# Antibody Fv recognition of a DinB-like domain

The target is a DinB-like domain-containing protein from Sporosarcina: MGALQQFSMARGYTLGLVKRVDEQVWDAQPEGFSNTIRWNVGHIYSLTEDLLNRAMNDYPVDKLEWAEFFAPGTSPSTWPSTPPAKEELFAAMKDQGKRISQLTEQQLVHQLSTPISIGKFITMETAEEVLQFLTWHEGMHAGLIDGLLKVNK

The starting Fv, with heavy and light chains each numbered sequentially: VH: QVQLQQPGAELVKPGASVKMSCKASGYTFTRSLNTWVKQRPGQGLEWIGDIRHYNGRTNYNEKFKSKATLTVDTSSSTAYMQLRSLTSEDSAVYYCARIDFPYTPYRRAMAYWGQGTSVTVSS VL: DIVLTQSPVSLAVSLGQRATISCRASESNDFEFFIDLYWYQQKPGQAPKLLIYRTDKLQSGIPARFSGSGSRTDFTLTIHPVEADDVATYYCQQNWGKLVTFGGGTKLEIK

Predicted complex (target, then binder):
Amino acid sequence: MGALQQFSMARGYTLGLVKRVDEQVWDAQPEGFSNTIRWNVGHIYSLTEDLLNRAMNDYPVDKLEWAEFFAPGTSPSTWPSTPPAKEELFAAMKDQGKRISQLTEQQLVHQLSTPISIGKFITMETAEEVLQFLTWHEGMHAGLIDGLLKVNK
Amino acid sequence: QVQLQQPGAELVKPGASVKMSCKASGYTFTRSLNTWVKQRPGQGLEWIGDIRHYNGRTNYNEKFKSKATLTVDTSSSTAYMQLRSLTSEDSAVYYCARIDFPYTPYRRAMAYWGQGTSVTVSS
Amino acid sequence: DIVLTQSPVSLAVSLGQRATISCRASESNDFEFFIDLYWYQQKPGQAPKLLIYRTDKLQSGIPARFSGSGSRTDFTLTIHPVEADDVATYYCQQNWGKLVTFGGGTKLEIK
């Protein structure tokens, strides 16, 4: 499936950006940025888990409690406790990529009982459309991660 | 079966403060969110704010930031709300509600409600 | 803050018929804007009771004649068939950005 290949490309790019970022850079928040590398990595993971859980009855969700840190509308200033460690986040991103790579065509063509609308931009009616949105979403946040990395050099 | 116990009524004077309790009993998860809701007579529900049981972090409706203070006593499983500088517009029923997070905070429903504290501010 | 507008303000429905209550959310400019909607029933003198969570999920112990639907900014609570025990006020609720708002309420009466 083209959607799975594109998702794998996006995740590979994200992992390549973050795998050698020093701990101190993960929480840097330069002027003009609303969030940090840690938040953006967690947000990619957490939104992906949330939307795939809504899109598929049998999606094997993990780390759902991380939404307290990383769901839309959160920020580092609102974190309820110590956030997940960078090693834990990196491992979770790799594991999520593996679980998504194992999705079947039958899971991807699944029709949502309640369509998912994000902002004014898209309404999604299948799990595959959700995965396609998540691929774009990851690319956007990976761009923010790249920007944060460059500014903190 | 989580139960939330609130005092039934408080009669208070204008300009005074009142502090009301919300005591949880029964089985609960260690991670929970105590939420407070105002309802004036014959009117709808209005969210005041919430507080995390285990670390005391708060989140307020901006409208109530100068009116309400939320606290918790984790040893007694009791949440508190203090209302200050009371006026007749503060006369209402105040509900506490609780959200337990069994590893899925996307389910942020107020599944458990106290029966409410009726606050009357008499002029 | 997200404003929830319920309609109608009140309705009267014959026993056994369908009641439909609408909740419309104002929009946010945030790109990732997404509404999870909750429905509560409140009978006079009682605390609200959760009926529906995450737009279309039935809370444990709630009869299947209650259902929720909707997406984006337009949401519906349906009661079918209506029974006498359903006389109450119904509220929608959302929590976008961890900020909670309620709809104004809809009173259901038996015709």
């Amino acid at each position: 499936m083209g959607a799975l290949q594109q998702f794998s490309m996006a995740r590979g790019y994200t992992l390549g950006l973050v795998k050698r970022v020093d701990e101190q850079v993960w929480d840097a928040q330069p002027e003009g940025f609303s969030n940090t590398i840690r938040w953006n990595v967690g947000h990619i993971y957490s939104l992906t888990e949330d939307l795939l859980n809504r899109a598929m009855n049998d999606y094997p969700v993990d780390k759902l409690e991380w939404a307290e840190f990383f769901a839309p509308g959160t920020s580092p200033s609102t974190w309820p406790s110590t956030p997940p460690a960078k090693e834990e986040l990196f491992a979770a991103m790799k594991d999520q990529g593996k679980r998504i790579s194992q999705l079947t065509e039958q899971q991807l063509v699944h029709q949502l009982s309640t369509p998912i609308s994000i902002g004014k931009f898209i309404t999604m009616e299948t799990a595959e459309e959700v995965l396609q949105f998540l691929t774009w979403h990851e690319g956007m946040h990976a761009g923010l991660i790249d920007g944060l990395l460059k500014v903190n050099k | 079966q989580v139960q939330l116990q609130q005092p039934g009524a408080e009669l208070v004077k204008p300009g005074a403060s009142v502090k009301m309790s919300c005591k949880a009993s029964g089985y609960t998860f260690t991670r929970s969110l105590n939420t407070w809701v105002k309802q004036r007579p014959g009117q709808g529900l209005e969210w005041i704010g919430d507080i995390r049981h285990y670390n005391g972090r708060t989140n307020y409706n901006e409208k109530f930031k100068s009116k309400a203070t939320l606290t918790v006593d984790t040893s007694s499983s009791t949440a508190y709300m203090q209302l200050r500088s009371l006026t007749s517009e503060d006369s209402a029923v105040y509900y506490c509600a609780r959200i337990d997070f069994p590893y899925t905070p996307y389910r942020r429903a107020m599944a458990y409600w106290g029966q409410g504290t009726s606050v009357t501010v008499s002029s | 803050d997200i404003v929830l507008t319920q309609s109608p303000v009140s309705l009267a429905v014959s026993l056994g018929q369908r009641a439909t209550i609408s909740c419309r959310a104002s929009e946010s400019n945030d790109f990732e804007f997404f509404i999870d909607l909750y429905w509560y029933q409140q009978k006079p003198g009682q605390a609200p009771k959760l009926l529906i969570y995450r737009t279309d999920k039935l809370q444990s112990g709630i009869p299947a004649r209650f259902s929720g639907s909707g997406s984006r900014t337009d949401f519906t609570l349906t009661i079918h068939p209506v029974e006498a025990d359903d006389v109450a006020t119904y509220y929608c609720q959302q929590n976008w950005g961890k900020l909670v708002t309620f709809g104004g309420g809809t009173k259901l009466e038996i015709k």

All structures and effects on binding described here come from computational prediction, not from laboratory measurement.

## The heavy loops and light CDR-L1

Heavy p.Thr104Pro + light p.Phe31Val is predicted to be advantageous against the starting design. In CDR-H3, heavy Thr104 only grazes target Leu64, whereas proline rests against it and may also stiffen the loop. In CDR-L1, the smaller light Val31 keeps the phenylalanine's contacts with target Phe121 and Met140 but gives up Trp136. Heavy Pro105 also leaves target Ala67 and Glu68. Neither edit can be credited alone, and both enter the parent sequence, the best design so far.

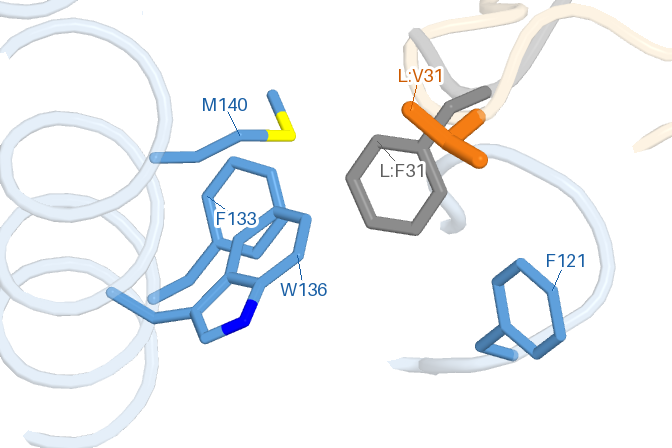
Light p.Phe31Val beside target Phe121, Trp136 and Met140, with the old side chain gray, the new one orange and target residues blue. Each close-up shows one of several predicted models, with close polar atoms joined by dashes; the text follows the consensus of the predictions, so the two can differ.

Predicted binding is weaker with heavy p.Arg31Gly + p.Asn55Ser + p.Pro104Leu. Heavy Arg31 lies against target Glu65 and forms a salt bridge with Glu68, which glycine cannot replace. Heavy Ser55 loses the asparagine's hydrogen bond to the backbone of target Pro80, while heavy Leu104 still meets Leu64. The lost polar contacts may outweigh a new contact between heavy Tyr103 and target Glu65. The parent sequence stands.

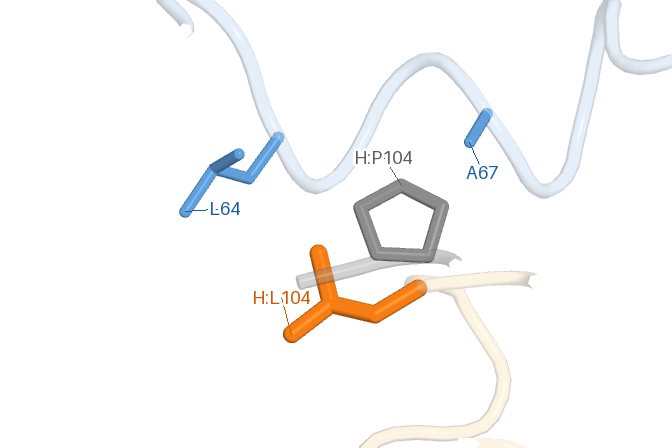
Heavy p.Pro104Leu with target Leu64 and Ala67.

Heavy p.Arg57Tyr + p.Tyr103Val + p.Pro104Ile is predicted to be tolerated, with no clear change. In CDR-H2, heavy Tyr57 still covers target Trp79 and Pro80 but lacks the arginine's hydrogen bonds to their backbone. Heavy Val103, like the tyrosine, only brushes target Leu64, and heavy Ile104 is looser there than proline. Ring packing may compensate for the lost bonds, but the edits are not kept.

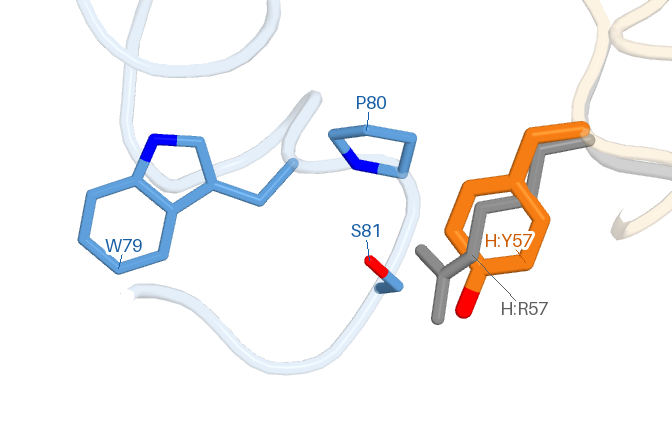
Heavy p.Arg57Tyr with target Trp79, Pro80 and Ser81.

The mutant heavy p.Arg52Phe + p.Tyr103Phe + light p.Phe33Thr is predicted to bind worse and is dropped. Heavy Phe52 stays against target Pro80 without the arginine's salt bridge to Glu68, and heavy Phe103 has no lasting contact. Light Thr33 preserves the hydrogen bond to target Gly119, which runs between backbones and needs no particular side chain. Nearby, light Glu27 loses its salt bridge to target Lys120, and light Arg72 its hydrogen bond to Gly119. Other contacts form, so no single cause is evident.

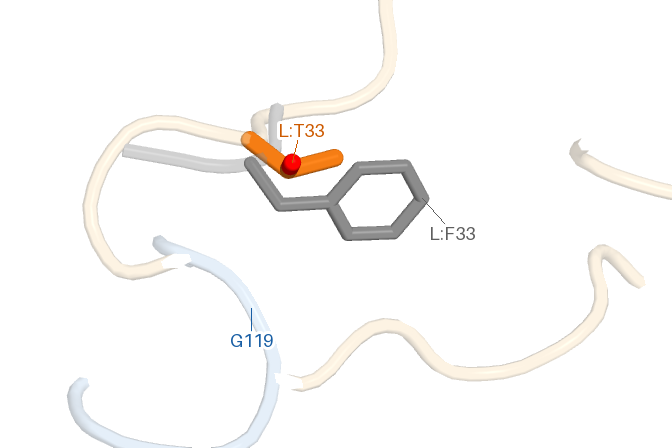
Light p.Phe33Thr with target Gly119.

## The target histidines, Arg54 and Leu64

Heavy p.Tyr54Leu + light p.Glu32Tyr + p.Gly97Ser gives a large predicted loss, and no reliable complex emerges. In the parent sequence, heavy Tyr54 and light Gly97 make only glancing contacts, but light Glu32 hydrogen-bonds to target His43, His137 and His141. A compact carboxylate suits a cluster of histidine donors, and a bulky phenol probably cannot reproduce that arrangement. The mutant is discarded.

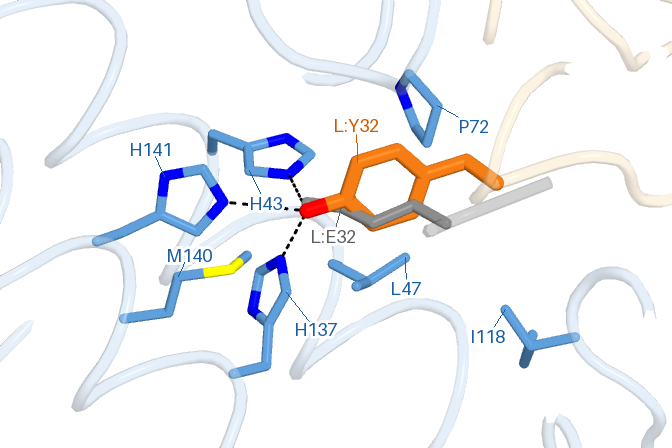
Light p.Glu32Tyr with target His43, His137, His141 and their neighbors.

Light p.Phe34Leu + p.Asp36Tyr is predicted to be severely damaging, again without a dependable binding mode. In the parent sequence, which is retained, light Phe34 lies against target Arg54, Ile116 and Ile118, while light Asp36 forms a salt bridge with that same arginine. The edits remove both a broad ring and a complementary charge, and either could matter.

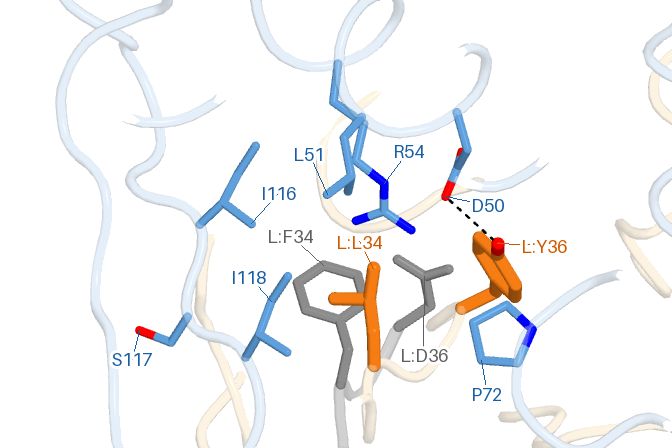
Light p.Phe34Leu + p.Asp36Tyr with target residues including Arg54, Ile116 and Ile118.

Predicted binding is essentially unchanged by heavy p.Phe101Leu + p.Tyr103Gly. Heavy Leu101 meets target Glu68 as the phenylalanine does, and heavy Gly103 remains marginal to Leu64. Contacts of heavy Pro104 with target Leu64 and light Glu27 with target Lys120 fade at no evident cost. Neither CDR-H3 ring seems essential here, but the parent sequence stays.

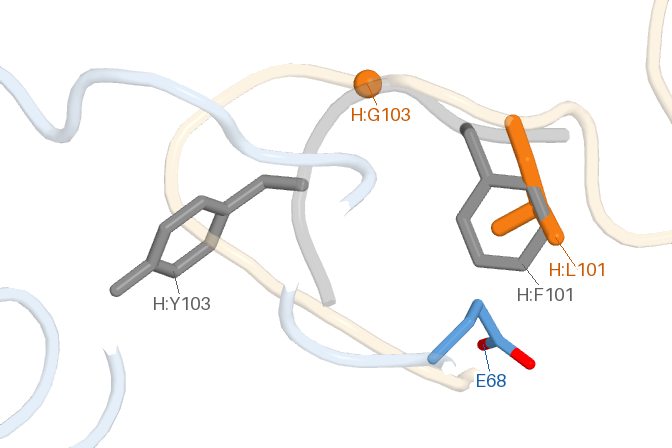
Heavy p.Phe101Leu + p.Tyr103Gly near target Glu68, with the old binder laid onto the new pose.

Heavy p.Asn55Ser + p.Arg57Tyr + light p.Glu32Asn is computed to be highly unfavorable and is set aside, its placement on the target uncertain. The heavy edits replace residues that hydrogen-bond to the backbone at target Trp79 and Pro80, though each has appeared in a mutant that still docks. Suspicion therefore falls on light Asn32, which is shorter than glutamate and brings no negative charge to the target histidines.

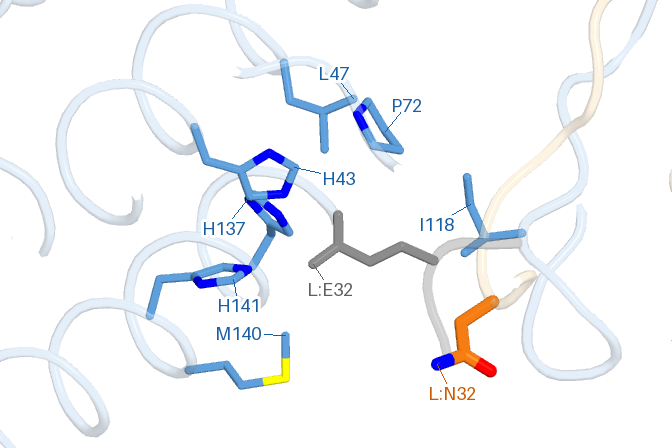
Light p.Glu32Asn among target residues including His43, His137 and His141.

A large predicted loss also follows heavy p.Pro102Asp + light p.Phe34Ile, for which no trustworthy pose is found. Heavy Pro102 rests against target Leu64 in the parent sequence, and aspartate would put a charge beside this nonpolar side chain. Light Ile34 remains hydrophobic but lacks the flat ring that spans target Arg54, Ile116 and Ile118. Both are plausible causes, and neither is kept.

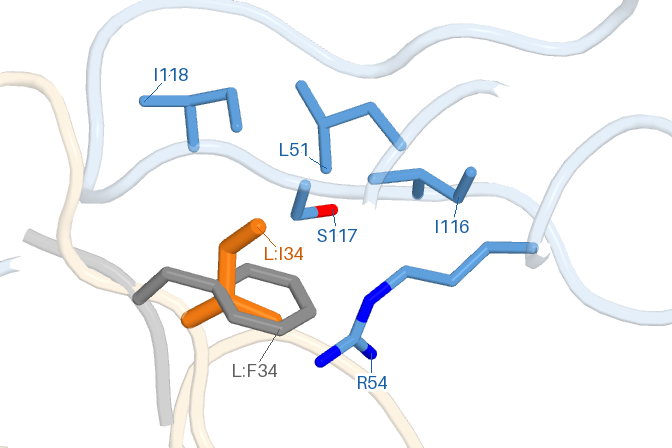
Light p.Phe34Ile with target Leu51, Arg54, Ile116 and Ile118.

Heavy p.Asn55Leu + light p.Asp36Gln is predicted to bind far worse, with no credible docking, and is not adopted. Leucine's side chain cannot supply heavy Asn55's hydrogen bond to target Pro80. Glutamine is polar but cannot replace light Asp36's ionic pairing with target Arg54. This second removal of the aspartate suggests that its charge matters.

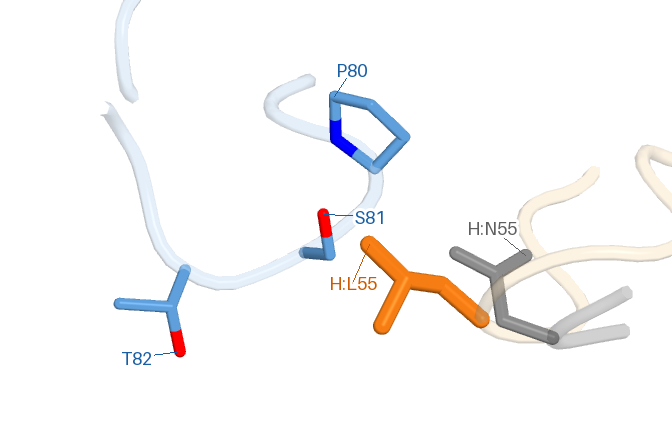
Heavy p.Asn55Leu near target Pro80, Ser81 and Thr82, with the mutant laid onto the earlier design's pose.

## Charges around target Arg54 and Glu68

Heavy p.Arg52Asp + p.Tyr103Lys + light p.Arg54Thr is computed to be neutral overall. Heavy Asp52 gives up the arginine's contacts with target Glu68 and Pro80, heavy Lys103 finds no steady partner, and heavy Asn55 loses its hydrogen bond. Light Thr54, in CDR-L2, removes a positive charge close to target Arg54. Meanwhile heavy Arg108 pairs with target Glu68, and heavy Arg107 with target Asp50, although that brings it near target Arg54. These exchanges may cancel, and the parent sequence is unchanged.

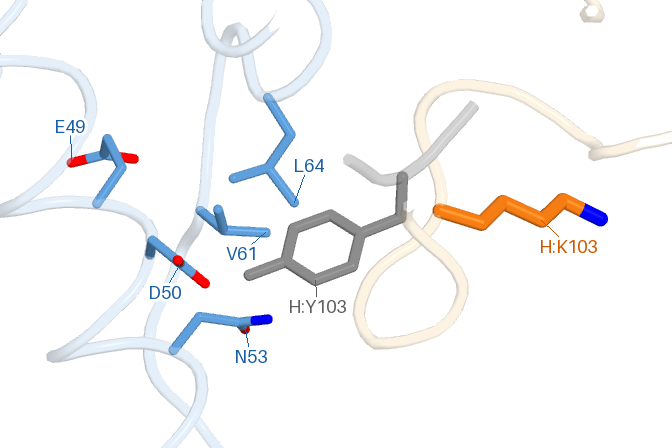
Heavy p.Tyr103Lys with target Glu49, Asp50, Asn53 and Leu64.

With light p.Phe34Leu + p.Arg54Gly, predicted binding is much weaker and the complex cannot be placed reliably. Light Gly54 would remove the like-charge encounter with target Arg54, a change the previous mutant accommodates with threonine. The likelier liability is light Leu34, with less surface than phenylalanine to offer target Arg54, Ile116 and Ile118, although glycine could also loosen CDR-L2. Both edits are dropped.

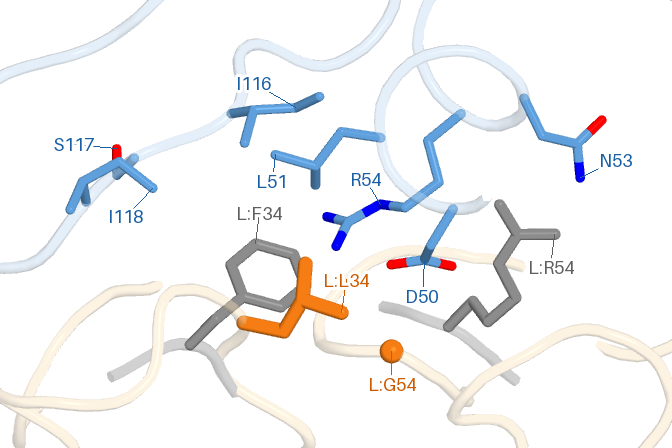
Light p.Phe34Leu + p.Arg54Gly with target residues including Arg54, Ile116 and Ile118.

Heavy p.Arg52Trp + light p.Glu27Gln + p.Lys98Asn brings a predicted gain. Heavy Trp52 lies against target Glu68 instead of forming a salt bridge, a role that heavy Arg108 takes up. Light Gln27 stays beside target Lys120 without the ionic pairing. In CDR-L3, light Asn98 trades the lysine's contact with target Thr74 for a hydrogen bond to the Glu68 backbone. Heavy Arg107 gains target Ala67, while light Val31 loses target Phe121. Fuller engagement of Glu68 may explain the gain, and all three edits join the parent sequence.

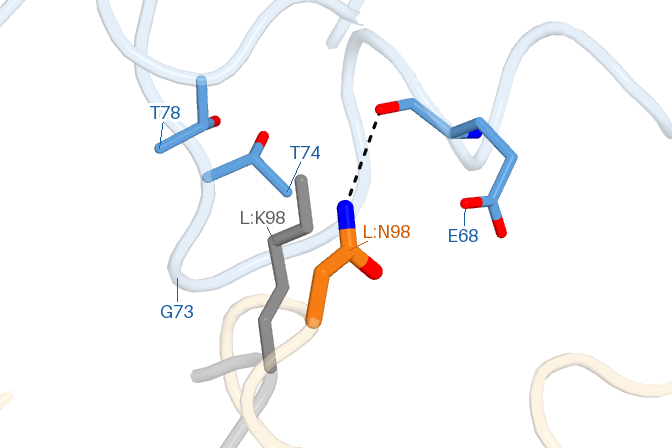
Light p.Lys98Asn with target Glu68, Gly73, Thr74 and Thr78.

## Light CDR-L3 and the neighboring loops

Heavy p.Asn55Ser + light p.Asp36Tyr + p.Trp96Tyr is predicted to be strongly damaging and is rejected. Heavy Asn55 is already peripheral in this parent sequence, and serine drifts out of contact. Light Tyr96 covers target Pro72 and Gly73 as tryptophan does. Light Tyr36, however, loses the salt bridge to target Arg54, and light Phe34 comes away from target Arg54 and Ile116. The aspartate may thus help seat the neighboring ring.

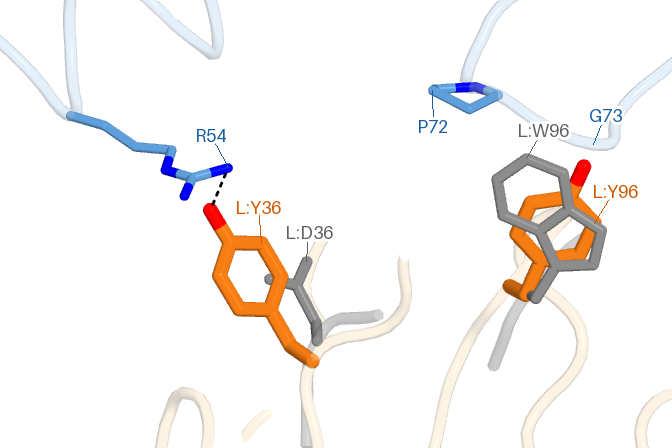
Light p.Trp96Tyr + p.Asp36Tyr with target Arg54, Pro72 and Gly73.

For heavy p.Phe101Trp + light p.Gly97Asp, the predicted loss is large. Heavy Trp101 reaches target Glu65 and Glu68, where phenylalanine now has no lasting contact. Yet light Asn98 loses its hydrogen bond to Glu68, and heavy Arg107 leaves target Ala67. Light Gly97 skirts target Pro72, Gly73 and Thr74, while aspartate grazes only Gly73. Added bulk at either site may disturb the fit, so the parent sequence is kept.

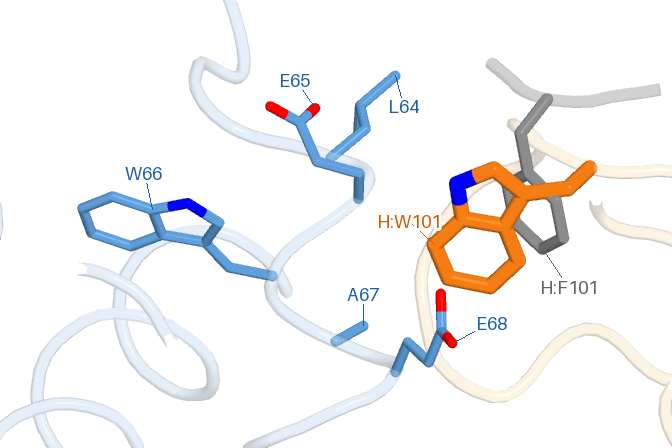
Heavy p.Phe101Trp with target Leu64, Glu65, Ala67 and Glu68.

Light p.Asp30Asn + p.Glu32Asp is computed to be favorable and is carried forward. Light Asn30 gives up a faint contact with target Gly119. Light Asp32 keeps the hydrogen bonds to target His43, His137 and His141, and its packing shifts from His137 to Pro72. Light Val31 now reaches target Trp136 and light Phe34 reaches Leu51, while heavy Pro104 replaces heavy Arg107 against target Ala67. The shorter acid may let CDR-L1 settle closer, though its effect is not separated from that of light Asn30.

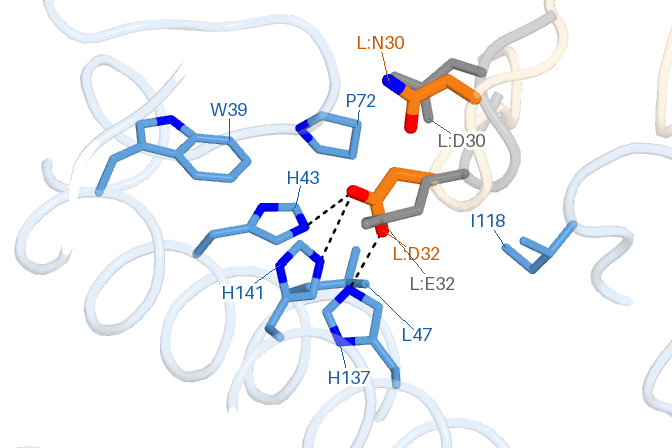
Light p.Glu32Asp + p.Asp30Asn with target residues including His43, Pro72, His137 and His141.

## The interface as a whole

The best design combines heavy p.Arg52Trp + p.Thr104Pro with light p.Glu27Gln + p.Asp30Asn + p.Phe31Val + p.Glu32Asp + p.Lys98Asn. It is predicted to bind far better than the starting Fv, through a confidently modelled interface.

Its sequence is: VH: QVQLQQPGAELVKPGASVKMSCKASGYTFTRSLNTWVKQRPGQGLEWIGDIWHYNGRTNYNEKFKSKATLTVDTSSSTAYMQLRSLTSEDSAVYYCARIDFPYPPYRRAMAYWGQGTSVTVSS VL: DIVLTQSPVSLAVSLGQRATISCRASQSNNVDFFIDLYWYQQKPGQAPKLLIYRTDKLQSGIPARFSGSGSRTDFTLTIHPVEADDVATYYCQQNWGNLVTFGGGTKLEIK

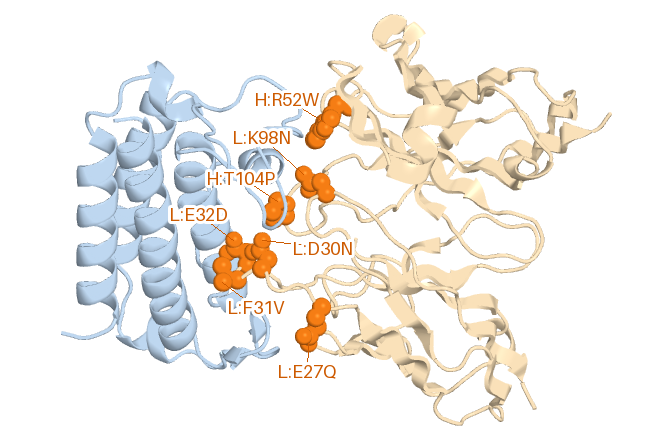
The final complex, with the target pale blue, the binder pale orange and side chains that differ from the start as orange spheres.

The predictions favor three features of light CDR-L1: a carboxylate at position 32 for target His43, His137 and His141; an aromatic ring at 34 against target Leu51, Arg54 and Ile118; and an acid at 36 to pair with target Arg54. Every mutant lacking one of them shows a large predicted loss, although each also carries other edits. Alongside, valine suffices at light 31 for target Trp136 and Met140, and light 33 bonds to target Gly119 through its backbone.

Around target Glu68, the favored arrangement combines packing from heavy Trp52, positive charge from heavy Arg107 and Arg108, and a backbone hydrogen bond from light Asn98. Heavy Pro104 offers a nonpolar surface to target Leu64 and Ala67, heavy Asn55 and Arg57 bond to the backbone at target Trp79 and Pro80, and light Trp96 covers target Pro72 and Gly73. Heavy 103 accepts varied side chains.

The predictions argue against neutralizing light 32 or 36 and against an aliphatic residue at light 34. Less firmly, they discourage losing heavy Arg31, adding charge at heavy 102, enlarging heavy 101, or replacing light Gly97, whose backbone hydrogen-bonds to target Pro72 in the final complex.